User: A cysteine sits in a loop at this site on octanoyltransferase, my target. The binder is a 90-residue minibinder.

Target: MPLKDTVLHIRHLGRQDYESVWHAMQEYTDNRDETSRDELWIVEHPPVFTQGQAGKSEHILNPGDIPVIQVDRGGQVTYHGPGQLVAYPLLDIKRLKIGVRQLVTDIEQSIVKMLALYGIEAYPKADAPGVYVEERKIASLGLRIRKGCSFHGLALNVDMDMSPFQRINPCGYAGLEMAQCKPLKGPQSVEEAGEKLIQTFSQELGYQHLEHHQGLTD

Starting binder: MSTDELVDEFVDRLFDKGYYDYLLGIYVRRDGKVVKNYFVFIPPEDGEPTENTAVVPLRIEDVTVYVYLVKDAPEEAKEAAREAKEEVMQ

Computed backbone of the complex, before any changes:
Amino acid sequence: MPLKDTVLHIRHLGRQDYESVWHAMQEYTDNRDETSRDELWIVEHPPVFTQGQAGKSEHILNPGDIPVIQVDRGGQVTYHGPGQLVAYPLLDIKRLKIGVRQLVTDIEQSIVKMLALYGIEAYPKADAPGVYVEERKIASLGLRIRKGCSFHGLALNVDMDMSPFQRINPCGYAGLEMAQCKPLKGPQSVEEAGEKLIQTFSQELGYQHLEHHQGLTD
Amino acid sequence: MSTDELVDEFVDRLFDKGYYDYLLGIYVRRDGKVVKNYFVFIPPEDGEPTENTAVVPLRIEDVTVYVYLVKDAPEEAKEAAREAKEEVMQ
């Protein structure tokens, strides 16, 4: 069916444990079929480091009391914590008739256009995944595709403790700095950022019908 | 077609073959430098597999395309990448 007749279901999860949401994504992806809904899950996580399939333990320098979880997305280690907007697009890419390249582009452009509402000039990079402002990374992206359906997603730094990022970036990788929205006069809260991102995400992908849900149950 | 257009076409053909359950990422090197990254994958090193991955390196004109797969990916998934490359180069 054309996207304009497909409903995007927005699930507002609030602050939720990473592993429980991750397993819910896996379950949804493993059990979905052609009749299953396209969903976008909006969440915050308590502090956690996640290590992707390409991650090496040498890049986890000083985790402290923050748990480290090995996960099934691609990429290296990253950090999630309070004040970071996390969004998981669980989309049937075959039904949308878009390629993975276009999905990644649409996610990046959704963030770029959302930040532009605040006068923030952001951009993606072809060789270094993420969304950047003045050479600082403000959003991280990591996807997995199974059965033609996406899971994992994006993390936008809004108003968070940035110090844990210093515990996991490899020694010797000069120049990568992280940014976040609030000091740049962007969204002032995860809730505000989420509302704006849902707008630009639905516009980029062409969803004309949204349904909002609280939590993982109907 | 430019090299960049050929690589974009390769990626599209590979996904159309339907083995994306095994696909972790695709990146491109020119003259030893990463010039493009699909699937938002950050490669660990110069084309090296990891404990949890396998890699299929494929030459397209002046670039090398690295297709990263889960370690236990079936041979058909690796062959799909080689087939997509051959199709683009015809």
């Amino acid at each position: 069916m054309p996207l304009k007749d497909t409903v995007l279901h927005i699930r507002h999860l609030g602050r939720q444990d990473y592993e429980s949401v991750w397993h819910a994504m896996q379950e949804y992806t493993d059990n979905r079929d052609e009749t299953s809904r396209d969903e976008l899950w909006i969440v915050e996580h308590p502090p956690v480091f996640t290590q992707g399939q390409a991650g090496k333990s040498e890049h986890i320098l000083n985790p402290g009391d923050i748990p480290v979880i090995q996960v099934d997305r691609g990429g290296q280690v990253t950090y999630h914590g309070p004040g970071q907007l996390v969004a998981y697009p669980l989309l049937d890419i075959k039904r949308l008739k878009i390629g993975v390249r276009q999905l990644v582009t649409d996610i990046e452009q959704s963030i770029v256009k959302m930040l532009a509402l605040y006068g923030i000039e952001a951009y993606p990079k072809a060789d270094a995944p993420g969304v950047y402002v003045e050479e600082r990374k403000i959003a991280s992206l990591g996807l997995r595709i199974r059965k033609g359906c996406s899971f994992h997603g994006l993390a936008l730094n809004v108003d968070m403790d940035m110090s844990p990022f210093q515990r996991i970036n490899p020694c010797g990788y000069a120049g990568l700095e992280m940014a976040q929205c609030k000091p740049l006069k962007g969204p002032q809260s995860v809730e505000e950022a989420g509302e704006k991102l849902i707008q630009t995400f639905s516009q980029e992908l062409g969803y004309q019908h949204l349904e909002h849900h609280q939590g993982l149950t109907d | 077609m430019s090299t960049d257009e050929l690589v974009d076409e390769f990626v599209d053909r590979l996904f159309d073959k339907g083995y994306y359950d095994y696909l972790l990422g695709i990146y491109v090197r020119r003259d030893g430098k990463v010039v493009k990254n699909y699937f938002v994958f950050i490669p660990p090193e110069d084309g090296e597999p990891t404990e949890n991955t396998a890699v299929v390196p494929l030459r397209i004109e002046d670039v090398t395309v690295y297709v990263y797969l889960v370690k236990d990916a079936p041979e058909e998934a690796k062959e799909a990448a080689r087939e997509a490359k051959e199709e683009v180069m015809q």

Reply: All structures and binding effects here are computed, not measured. Each candidate is built on and compared with the reference, the best design so far.

User: Is L24→K + E45→Y a gain-of-affinity pair?

Reply: No, predicted affinity falls sharply. In the starting binder, strand residue L24 rests against target Q53 and R144, while loop residue E45 grazes target K56. The candidate cannot be placed reliably, so its contacts are unknown. Lysine near R144 may be repelled, but either substitution could be responsible.

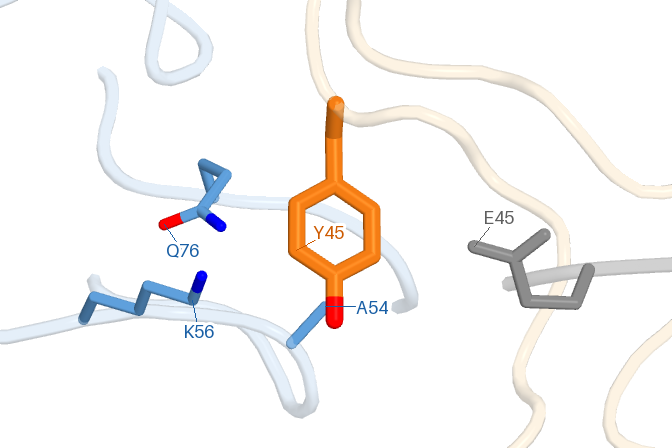
E45→Y near target A54, K56 and Q76, with the old binder overlaid on the new pose, the old side chain gray, the new orange and target residues blue. These views use one predicted model apiece and draw its polar contacts as dashes; the text follows the consensus of the predictions, so the two can differ.

User: Is binding impaired by Y38→N?

Reply: No, predicted binding is preserved. This loop tyrosine lies against target R101, which the smaller asparagine hardly reaches. New contacts, including a salt bridge from binder D21 to target R146, may compensate. The reference stays.

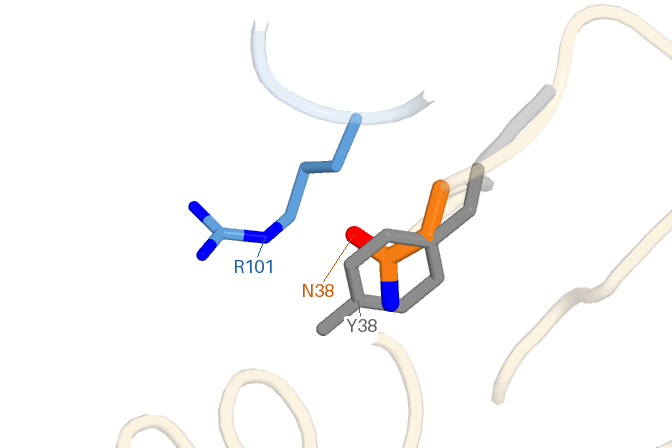
Y38→N beside target R101.

User: Can V40→G + I42→D out-bind the reference?

Reply: Yes, by a large predicted margin, and both carry forward. In the binder's loop, glycine gives up most of valine's packing against target P129, L141 and G142. Aspartate keeps isoleucine's contact with target Q76, trades P129 for C171 and forms a salt bridge with K137. Charge pairing and a less crowded loop may both help, though their shares cannot be separated.

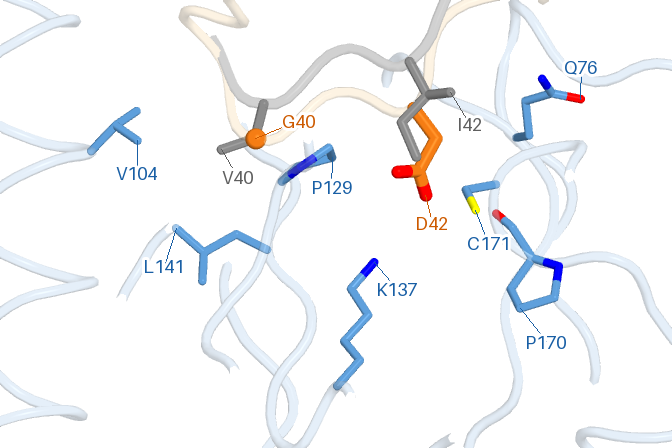
V40→G + I42→D among target Q76, P129, K137, L141 and C171.

User: Is V34→P a gain-of-affinity substitution?

Reply: No, predicted affinity is essentially unchanged. Proline loosens this strand position's contact with target D127, suggesting that contact matters little. The reference keeps valine.

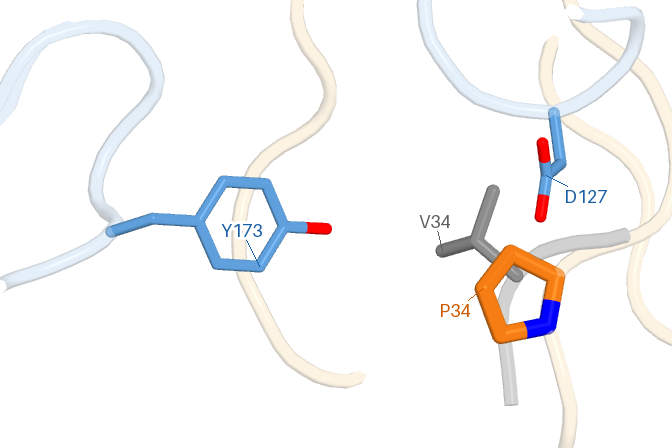
V34→P near target D127 and Y173.

User: Is binding impaired by A54→S?

Reply: No, it is slightly enhanced in the prediction, and serine is kept. Neither residue at this binder strand position touches the target consistently, so the contacts don't explain the gain.

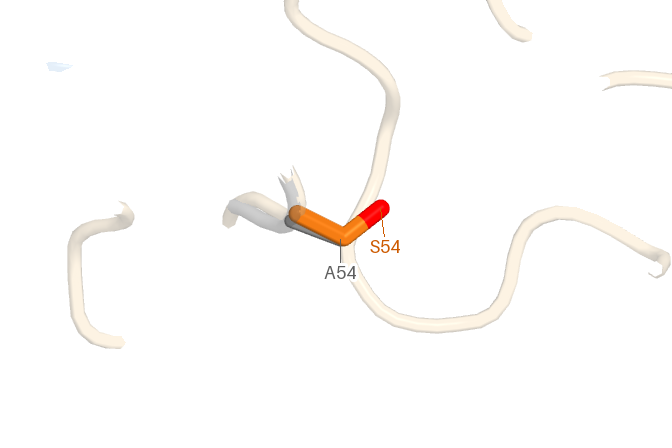
A54→S, with no target residue close enough to draw.

User: Can V34→I + G40→L out-bind the reference?

Reply: No, it is predicted to fall short and is dropped. Isoleucine meets target D127 as valine does. Leucine lies against target G74 and G75, while binder F41 loses those contacts. Bulk at position 40 may displace its neighbour.

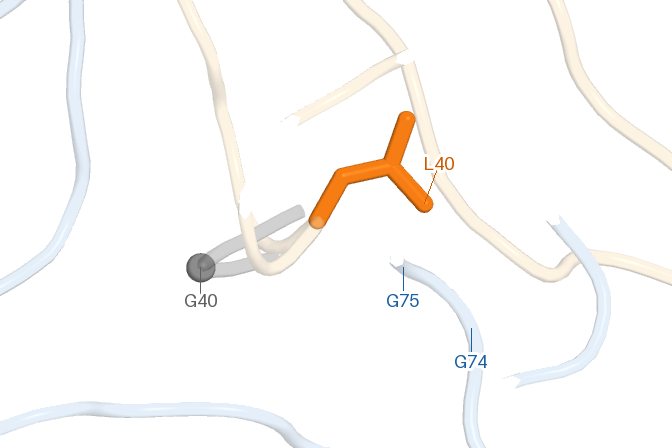
G40→L by target G74 and G75, with the old binder overlaid on the new pose.

User: Does F39→M + P44→S gain affinity?

Reply: No, modelled affinity is about level, and neither loop substitution is kept. Methionine preserves phenylalanine's hydrophobic contact with target V100, plausibly doing the same job. Serine only brushes target A54, where proline sits snugly.

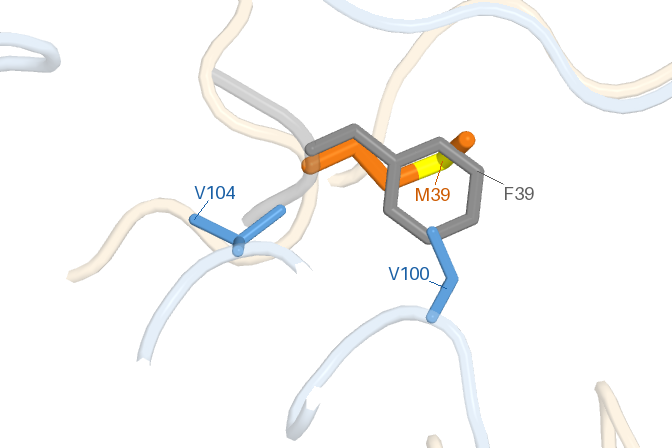
F39→M near target V100 and V104.

User: Is binding impaired by D8→Q + F15→I?

Reply: No, predicted binding improves slightly, and both join the reference. These helix positions lose steady target contact: D8's salt bridge to R101 goes, as does F15's packing against I93, G99 and V100. Binder K36 and N37 engage R101 instead. That rearrangement may compensate, but it doesn't clearly explain the gain.

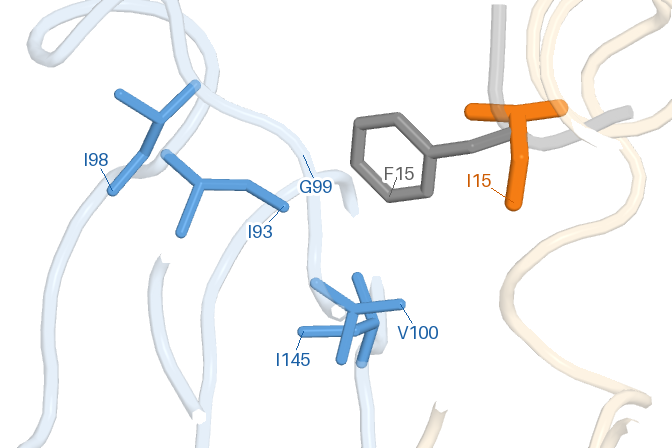
F15→I near target I93, G99 and V100.

User: Is V34→I + G40→I a gain-of-affinity pair?

Reply: No, it greatly reduces predicted affinity, so the reference stands. Position 34 still meets target D127, while I40 presses against target G74 and G75, and binder L24 loses G74. As with leucine, crowding at 40 seems likely, although V34→I accompanies both and cannot be ruled out.

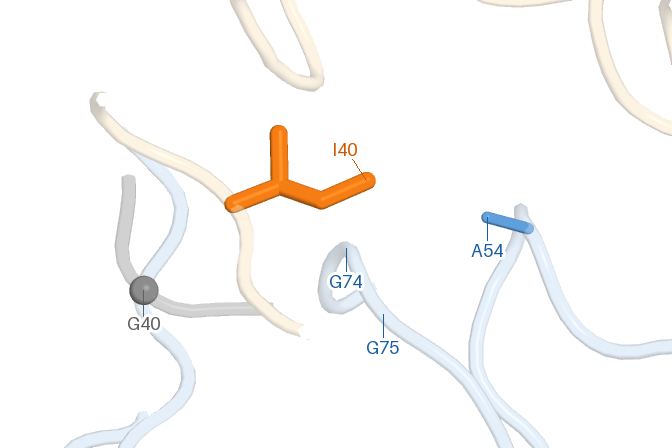
G40→I by target A54, G74 and G75, with the old binder overlaid on the new pose.

User: Is binding impaired by F41→D?

Reply: Not at all; predicted binding is enhanced, and D41 carries forward. The loop phenylalanine spreads across target R73, G74, G75, G142 and L143. Aspartate retains only G74 and G75 but hydrogen-bonds to the G75 backbone, while binder D42 gains a backbone hydrogen bond with target Q76. Glycines leave their backbone accessible, which probably suits a polar partner.

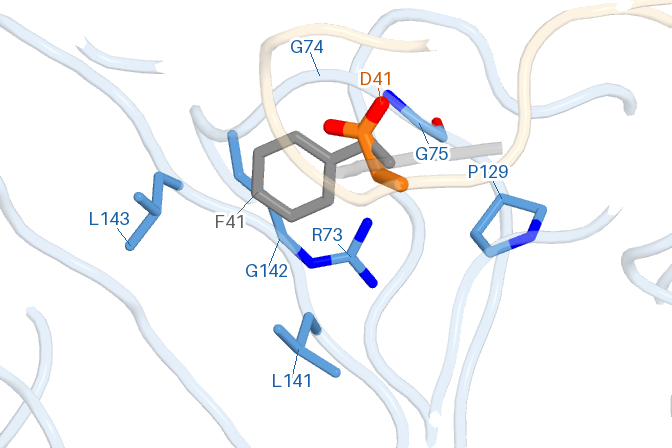
F41→D among target R73, G74, G75, G142 and L143.

User: Can L24→H + F39→V out-bind the reference?

Reply: No, it falls far short in the prediction and is discarded. In the reference, L24 contacts target Q53, G74 and R144, while F39 nestles against target V100 and I145 and pairs backbones with L143. No dependable pose emerges for the candidate. A more polar residue at 24, a shorter one at 39, or both may undermine the packing.

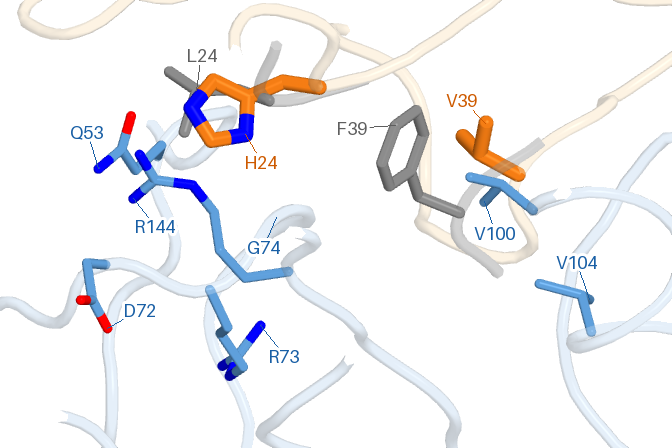
L24→H + F39→V with target Q53, G74, V100 and R144.

User: Does D42→K + E45→D gain affinity?

Reply: No, computed affinity is about the same, and the reference stays. Lysine keeps target P129 but loses the K137 salt bridge and the Q76 contacts. D45 merely skims target G172, giving up E45's bonds to target K56, H59 and Q76. New hydrogen bonds from binder N37 may offset this, and the tie suggests the K137 bridge is dispensable.

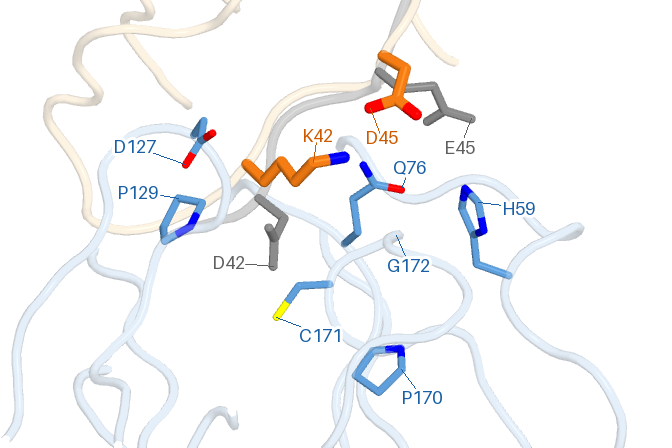
D42→K + E45→D near target H59, Q76, P129 and G172.

User: Is binding impaired by E45→D alone?

Reply: No, it is predicted to hold. The shorter acid keeps the salt bridge to target K56 and hydrogen bonds to H59 and Q76, and remains near the like-charged E58. Either length seems to serve, and the reference retains glutamate.

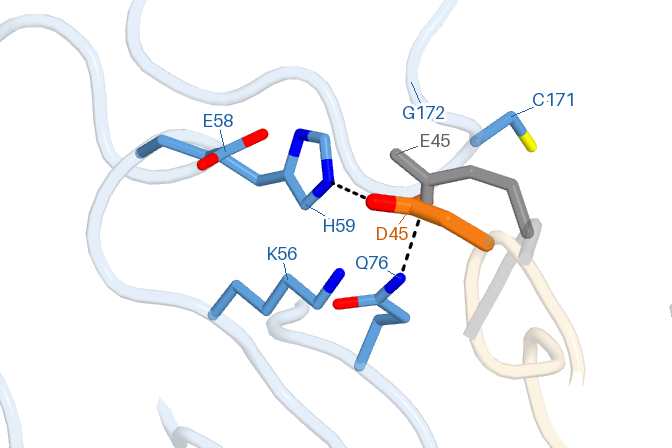
E45→D among target K56, E58, H59 and Q76.

User: Can V35→L + D41→Q out-bind the reference?

Reply: No, the prediction is a tie, and neither is adopted. Strand position 35 hardly reaches target A126 either way. Glutamine hydrogen-bonds to the target backbone at G74 and L143 as well as G75, but binder D42 loses its backbone bond with target Q76. Hydrogen bonding may matter more than charge at 41.

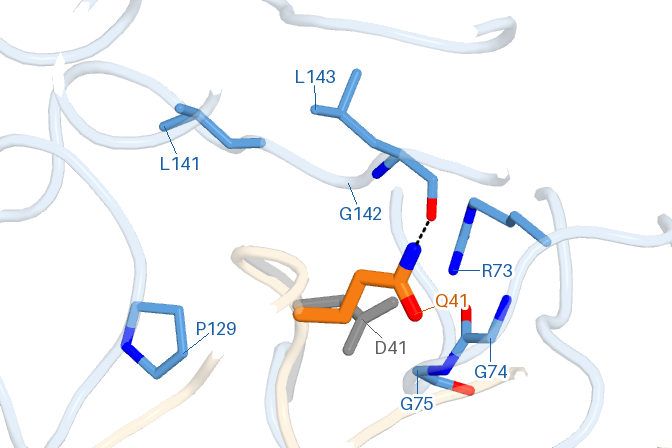
D41→Q near target G74, G75, G142 and L143.

User: Which design is best overall?

Reply: The one carrying D8→Q + F15→I + V40→G + F41→D + I42→D + A54→S. It is predicted to bind far better than the start, with a confidently modelled interface.

Final binder: MSTDELVQEFVDRLIDKGYYDYLLGIYVRRDGKVVKNYFGDDPPEDGEPTENTSVVPLRIEDVTVYVYLVKDAPEEAKEAAREAKEEVMQ

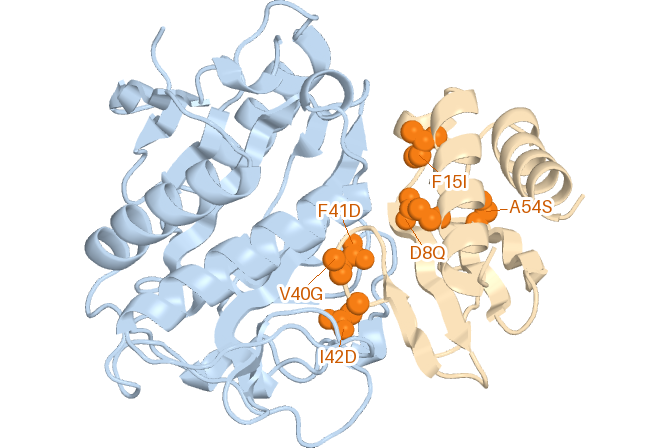
The final complex, with the target pale blue, the binder pale orange and side chains that differ from the start as orange spheres.

User: What does this target want from a binder?

Reply: The predictions favor a loop that follows the target's backbone, with hydrophobic support nearby. On the binder, that means a sizeable nonpolar residue at 39 against target V100, glycine at 40, and a hydrogen-bonding aspartate or glutamine at 41 facing target G75. Binder Y20, D21 and L24 hold the target's R144–G148 stretch. Acids at 42 and 45 pair with target K137 and K56, though those bridges appear replaceable.

The predictions argue against bulk at 40 and suggest caution about making 24 polar or shrinking 39, with each warning resting on paired substitutions.